Scientist: A phenylalanine sits among methionines on the helical face of our target, a B12-binding domain-containing protein from Desulfosporosinus. The binder is a nanobody, numbered sequentially rather than by an antibody scheme.

The target sequence is: MSNYYEEISQNVITGQLDRVTQLTQQAIDAGNDPVEIINQGLILGMSVVGARFKSGQMFVPEVLMSARSMTAGMDMVKPLILSEDIPS

The starting nanobody is: QVQLVESGGGLVQAGGSLRLSCTASGYTGSFELVAWYRQAPGKERELVAAIILYNIRVYADSVKGRFTISRDNTKNTVSLQMDSLKPEDTAVYYCNAPGLRSDTGSFLEFWGQGTQVTVSS

In silico complex, binder last:
Amino acid sequence: MSNYYEEISQNVITGQLDRVTQLTQQAIDAGNDPVEIINQGLILGMSVVGARFKSGQMFVPEVLMSARSMTAGMDMVKPLILSEDIPS
Amino acid sequence: QVQLVESGGGLVQAGGSLRLSCTASGYTGSFELVAWYRQAPGKERELVAAIILYNIRVYADSVKGRFTISRDNTKNTVSLQMDSLKPEDTAVYYCNAPGLRSDTGSFLEFWGQGTQVTVSS
Repeated sequence: MSNYYEEISQNVITGQLDRVTQLTQQAIDAGNDPVEIINQGLILGMSVVGARFKSGQMFVPEVLMSARSMTAGMDMVKPLILSEDIPS
Repeated sequence: QVQLVESGGGLVQAGGSLRLSCTASGYTGSFELVAWYRQAPGKERELVAAIILYNIRVYADSVKGRFTISRDNTKNTVSLQMDSLKPEDTAVYYCNAPGLRSDTGSFLEFWGQGTQVTVSS
């Protein structure tokens, strides 16, 4: 599916850690830009969580599961960015 | 035992600034969610600001643009910078950290004792 970012965001919102890692790996394997996976998938999902927490539509346990789901995806993607050397 | 210690409260004139700090003692890990709440006399406790992970920040509408929450993992400290203070910001401010992970999957919740902020007109 070419819409990995939307699916990643949705599964971050719902706290589906295993699904986030699966979709993140699929996005990587499909050649998506690691920076876009982070910004358009993972972080965007957590921004929705933050808004729902503010409005009382999500509770602390749900927010924490979303945070952990995002962290799992982030841990997969960040090494791909860090492997791009920036010579000094 | 894990304790949250608030500091930085006090008396300030309207338009002034204060910086609150919340430091965890007895725990060297990081919190996934830290929030500031406040309670004025005769009112219910309300969310002021929260930081989720390192950089997802949430603000109540009444403080947006005036307050800034930030995190310093090297000191295990979360701070609330309060600028352009108004008399209606007068309250006891509480730090809350429900994000301490337990190895059993349970979530632990900690509250500070509160720090008074008084803004005179």

Colleague: That phenylalanine is the target's F53, and the binder's L33, L47 and A50 gather around it. All structures and outcomes here come from computation, not experiment.

Scientist: How would the binder mutations I52W, V58H, Y59Q and F107K change engagement with the target?

Colleague: They greatly weaken predicted engagement. Originally, I52 touches target M46 and V63, V58 and Y59 meet target K54, and F107 covers target P61 and L64. The variant has no reliable pose, so no single mutation can be blamed.

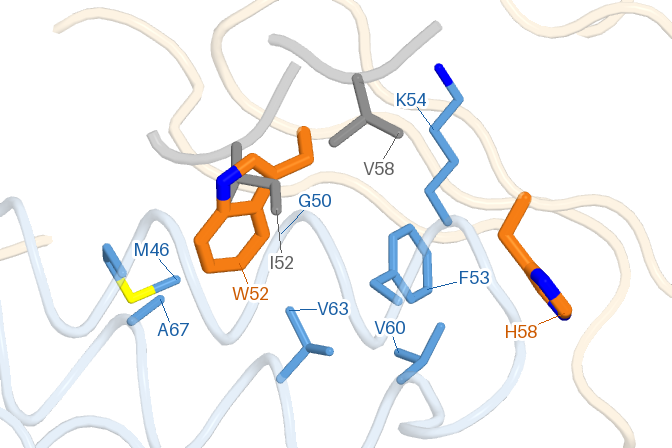
I52W and V58H near target M46, F53 and K54, with old side chains gray, new ones orange and target residues blue. In every panel, a dashed line is a polar contact in that particular model; the text counts only contacts that most of the models share.

Scientist: What is your estimate for E32L, I52L, R101D and F107P?

Colleague: They roughly preserve predicted binding, so the starting design stays. L32 trades a salt bridge with target R68 for nonpolar contact with target L64 and A67. L52 keeps target M46, but P107 loses the ring's contacts, and position 101 remains uninvolved. Gains and losses may cancel.

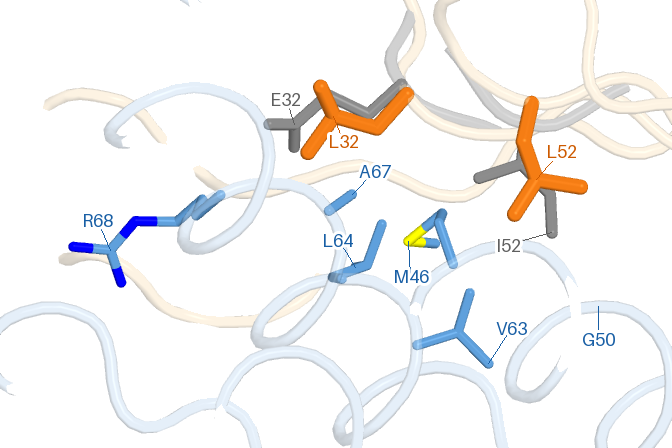
I52L and E32L beside target M46, L64, A67 and R68.

Scientist: Does the variant with E32V and L33R gain or lose affinity?

Colleague: It loses much of its predicted affinity and cannot be placed confidently. The mutations remove the acid paired with target R68 and put a charge where leucine meets target F53 and V60. Burying that charge may be costly.

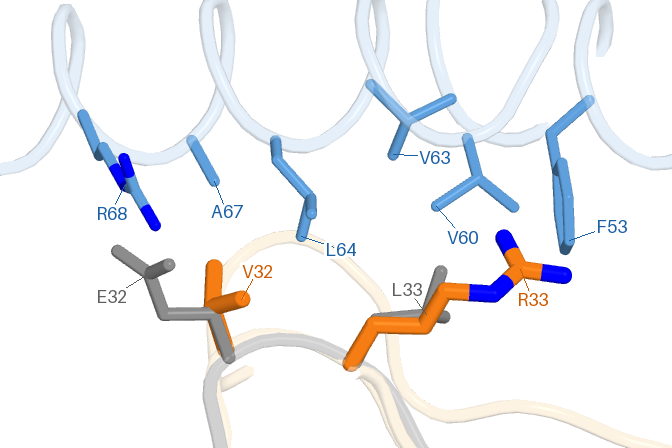
L33R and E32V laid onto the earlier pose, near target F53, V60 and R68.

Scientist: How would A50M alone change engagement?

Colleague: It sharply weakens modelled engagement. The binder's A50, in CDR2, rests its methyl group against target F53. No dependable pose emerges with methionine, which suggests there is too little room for a long side chain.

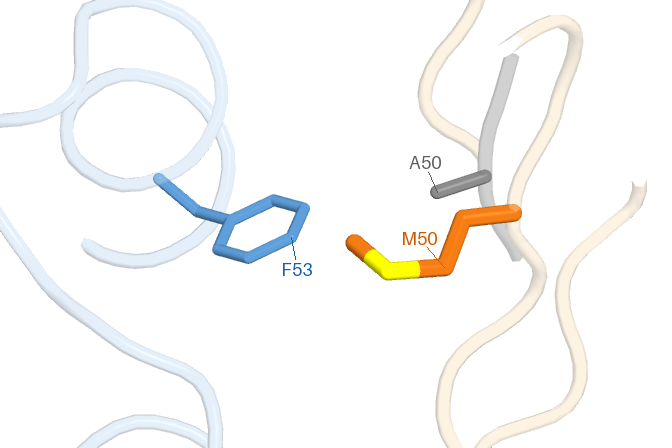
A50M beside target F53.

Scientist: Would E32L, S102P, F107P and E109N strengthen, weaken or preserve binding?

Colleague: Weaken it, by this estimate. L32 touches target A67 and R68 without the salt bridge, P107 loses target P61 and L64, and binder Y59 loses its backbone hydrogen bond to target K54. Positions 102 and 109 make no stable contact either way.

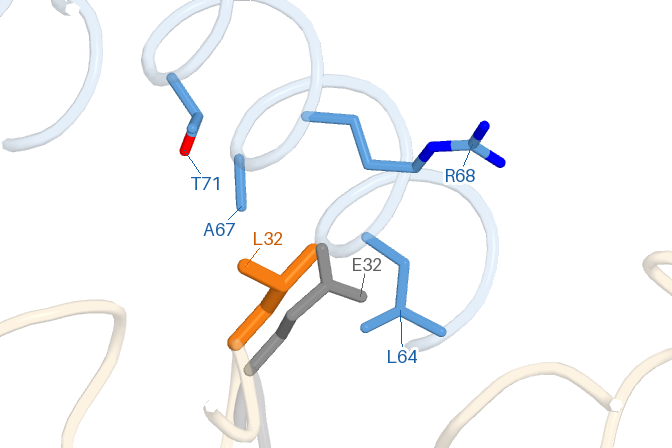
E32L near target L64, A67 and R68.

Scientist: Does F107W gain or lose affinity?

Colleague: It loses predicted affinity. Both rings lie against target P61 and L64, so the contacts don't explain the drop. The larger indole may fit this CDR3 position less well.

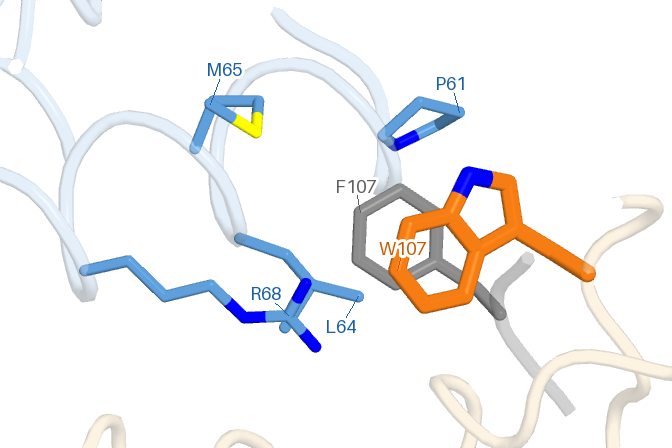
F107W beside target P61, L64 and M65.

Scientist: What would E32Q, I52Y, P98V and F107Q do to engagement?

Colleague: Predicted engagement falls steeply, with no trustworthy pose. The glutamines remove the charge facing target R68 and the ring covering target P61 and L64. Tyrosine adds bulk by target M46, and valine replaces the proline on target V60. Their effects can't be separated.

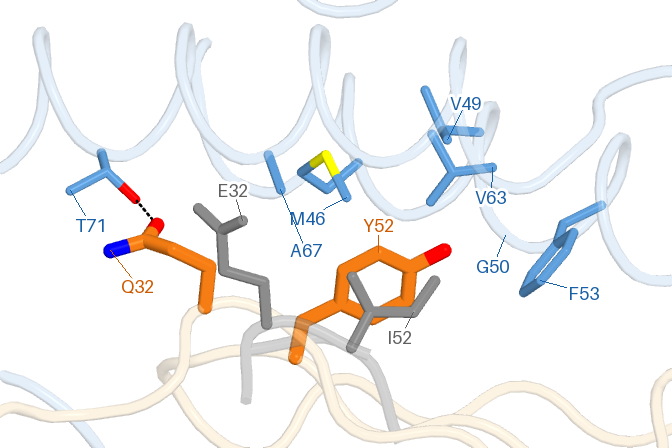
I52Y and E32Q near target M46, V63 and A67.

Scientist: What is your estimate for N55Y?

Colleague: It strengthens predicted binding and becomes the best design so far. The asparagine has no lasting contact, whereas tyrosine reaches target M70 and M74, and binder I56 gains target S47. Flexible methionine side chains sit well against aromatic rings, so extending the nonpolar interface probably helps.

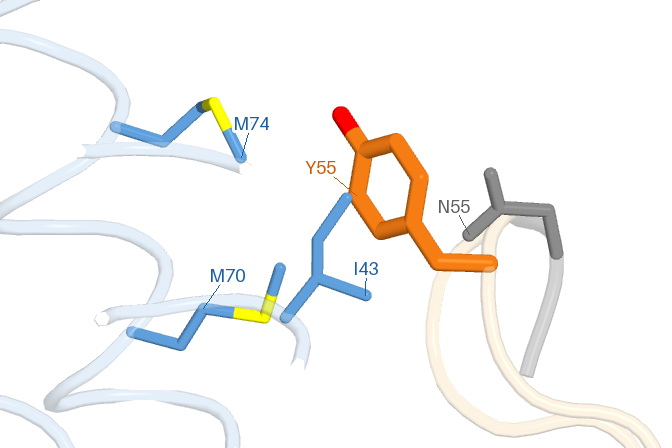
N55Y beside target I43, M70 and M74.

Scientist: Does adding I56V and G99T gain or lose affinity?

Colleague: It gains predicted affinity, and both mutations carry forward. V56 keeps target M46 and S47, while T99 only grazes target L64 and R68. Binder Y55 now reaches target I43 and binder E32 leans on target R68, though I52 loses target V63. The benefit may come from neighbours settling differently.

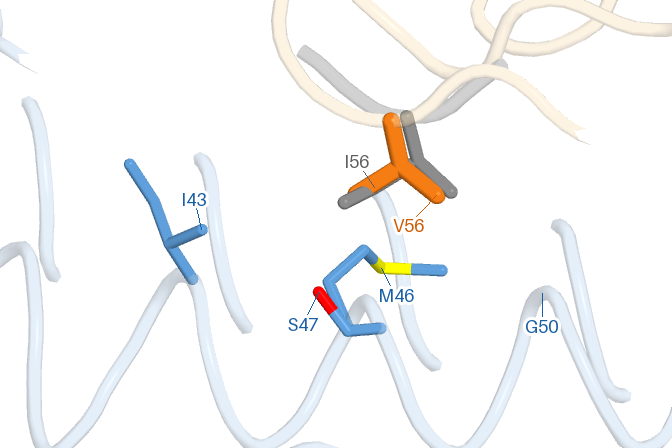
I56V near target I43, M46 and S47.

Scientist: How would L33E, A50F, I52P and V56L change engagement?

Colleague: They weaken it greatly in the prediction, leaving no credible pose. A charge and a bulky ring arrive beside target F53, while both replacements at 52 and 56 alter partners of target M46. Crowding at 50 would fit the A50M result, but proline could also distort CDR2.

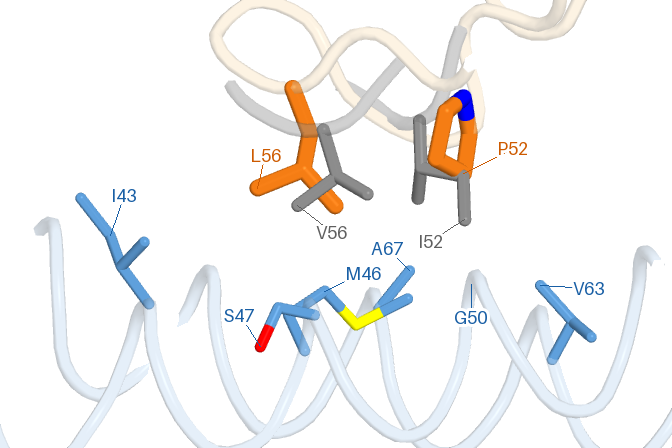
V56L and I52P near target M46, S47 and V63.

Scientist: Would E32L, V34M, P98A and E109N strengthen, weaken or preserve binding?

Colleague: Strengthen it, by this estimate, making this the best design so far. L32 gives up the salt bridge and lies against target L64 and A67. Position 98 shifts from target V60 to L64, and binder I52 regains target V63, though binder L100 loses a backbone hydrogen bond to target R68. M34 and N109 make no stable contact. E32L also appears in earlier trials that bring no gain, so it can't take the credit alone.

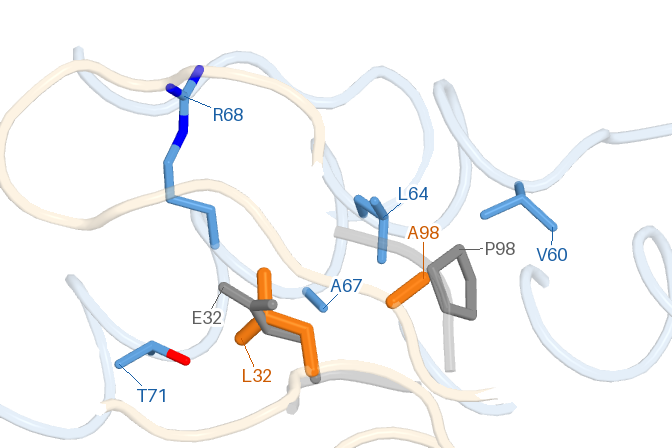
E32L and P98A near target V60, L64, A67 and R68.

Scientist: Does the variant with L32K, L53M, V56D and T99V gain or lose affinity?

Colleague: It loses heavily in predicted affinity, and its placement is uncertain. Lysine replaces a leucine on target L64 and A67, near the positive R68, and aspartate replaces a valine on target M46. Those charges are plausible culprits, though neither is tested alone.

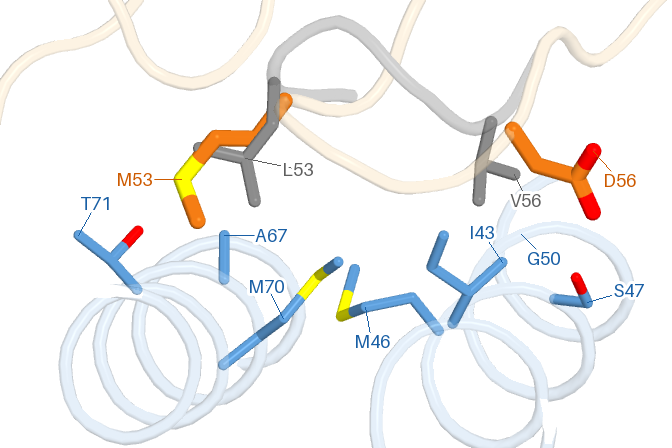
L53M and V56D laid onto the earlier pose, near target M46, S47, A67 and M70.

Scientist: How would I52L alone change engagement?

Colleague: It leaves predicted engagement about unchanged and isn't kept. Leucine touches target M46 and V63 just as isoleucine does, suggesting that either branching pattern fits at this size.

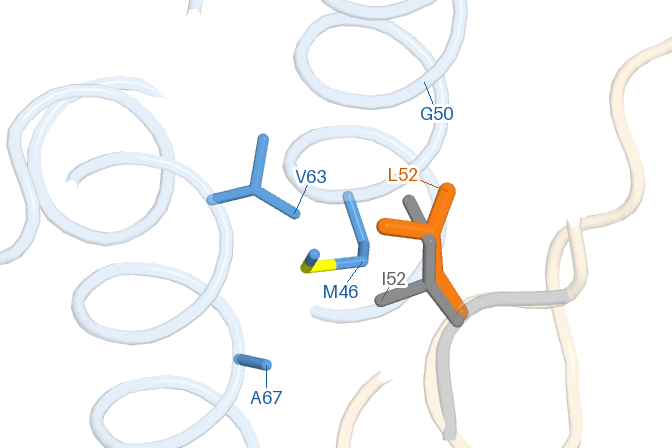
I52L beside target M46 and V63.

Scientist: What is your estimate for L33Y, Y55D, V56F and F107M?

Colleague: They roughly preserve computed binding, so none carries forward. D55 loses target I43, M70 and M74, but F56 picks up I43 and M70, perhaps compensating. Y33 retains target F53 and V60, and M107 retains target P61 and L64.

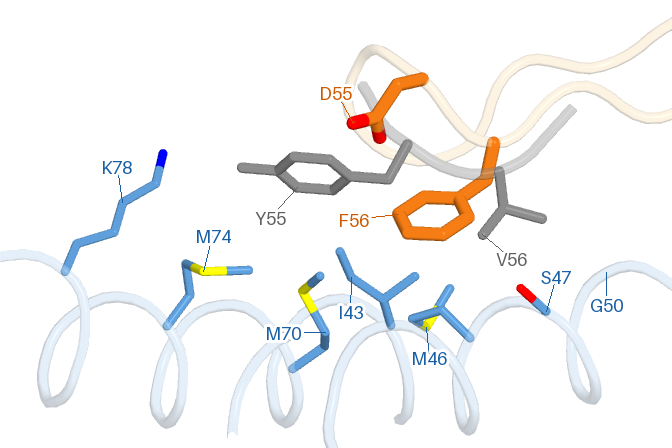
V56F and Y55D near target I43, M46, M70 and M74.

Scientist: Do L33I, I52R, Y55W and G105A gain or lose affinity?

Colleague: The predicted loss is large, with no reliable pose. Arginine brings length and charge where isoleucine meets target M46 and V63, a likely mismatch. However, the partners of target F53 and M74 change too, so the cause stays open.

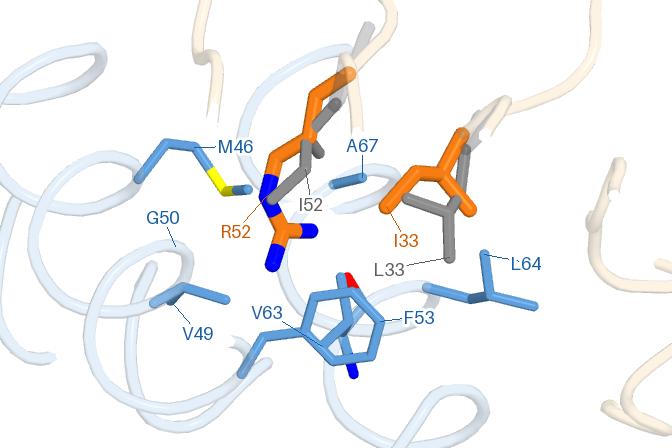
I52R and L33I laid onto the earlier pose, near target M46, F53 and V63.

Scientist: How would I52L with S102P change engagement?

Colleague: Modelled engagement stays about level, and the best design so far stands. L52 adds target V49 to M46 and V63 without evident benefit, and position 102 still has no lasting contact.

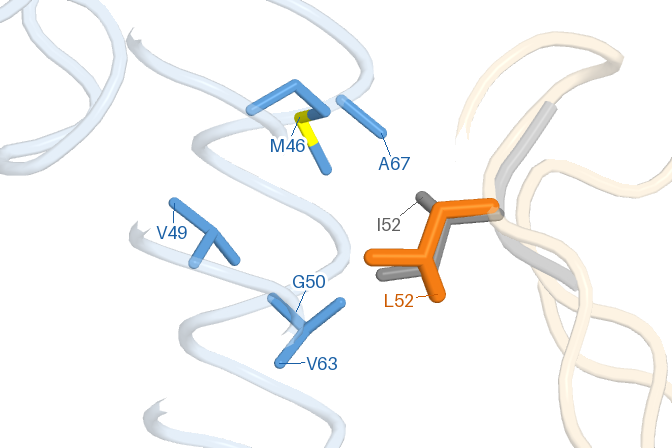
I52L beside target M46, V49 and V63.

Scientist: Would L53G and Y55I strengthen, weaken or preserve binding?

Colleague: Roughly preserve it, by this estimate, and neither is kept. Glycine only brushes target A67 and M70, where leucine rests, and I55 holds target I43 and M70 but not M74. Binder L32 gains target R68, yet the contacts don't fully explain the tolerance.

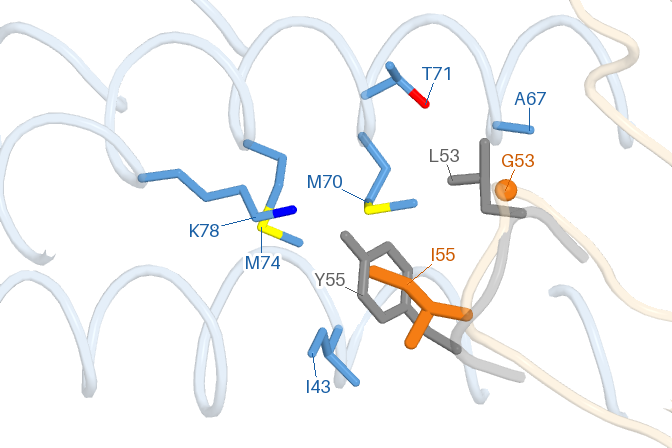
Y55I and L53G near target I43, A67, M70 and M74.

Scientist: Does the variant with A50T and L53R gain or lose affinity?

Colleague: Neither; predicted affinity is about conserved, so the design stays as it is. T50 still meets target F53. R53 loses target A67 but keeps M70 and hydrogen bonds to target T71, so its polar tip may be accommodated by that partner.

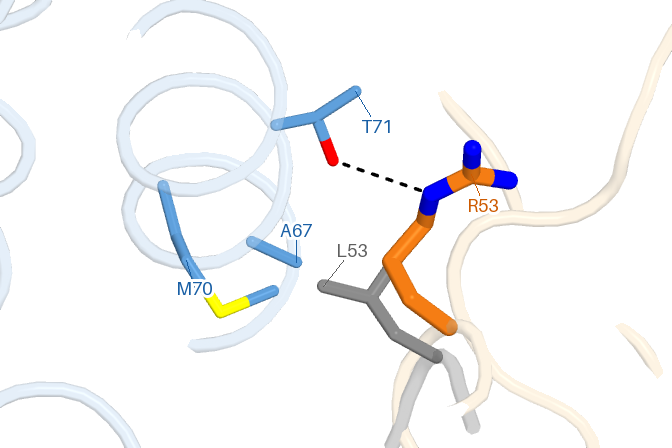
L53R beside target A67, M70 and T71.

Scientist: Which design is best overall?

Colleague: The one carrying E32L, V34M, N55Y, I56V, P98A, G99T and E109N. It is predicted to bind far better than the start, with a confidently modelled interface.

Its sequence is: QVQLVESGGGLVQAGGSLRLSCTASGYTGSFLLMAWYRQAPGKERELVAAIILYYVRVYADSVKGRFTISRDNTKNTVSLQMDSLKPEDTAVYYCNAATLRSDTGSFLNFWGQGTQVTVSS

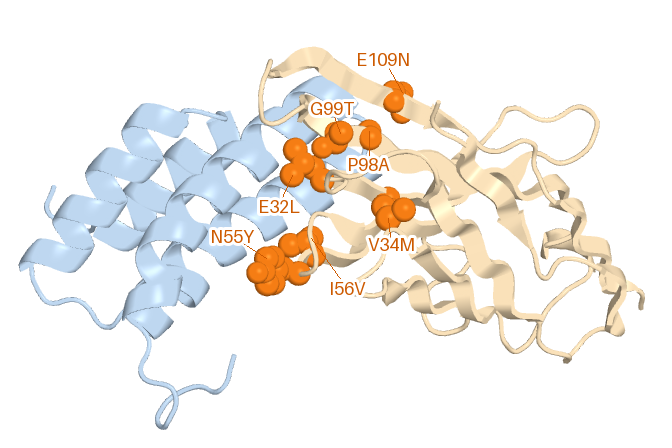
The final complex, with the target pale blue, the binder pale orange and side chains that differ from the start as orange spheres.

Scientist: What does this target want from a binder?

Colleague: The predictions favor broad nonpolar coverage of its helices. Binder L33, L47 and a small residue at 50 surround target F53, while isoleucine or leucine at 52 meets target M46 and V63. Tyrosine at 55, the only mutation to help on its own, covers target M70 and M74, although isoleucine there or a ring at 56 appears able to stand in.

Binder L32, A98, L100 and F107 gather around target L64, with phenylalanine favored over tryptophan at 107. Binder Y59 and D61 hold target K54 through a backbone hydrogen bond and a salt bridge, whereas the salt bridge to target R68 is dispensable. Binder position 53 is permissive.

The clearest thing to avoid is a long side chain at binder position 50. More tentatively, because these mutations come only in combinations, the predictions disfavor large rings, proline or arginine at 52, lysine at 32, and charges at 33 or 56.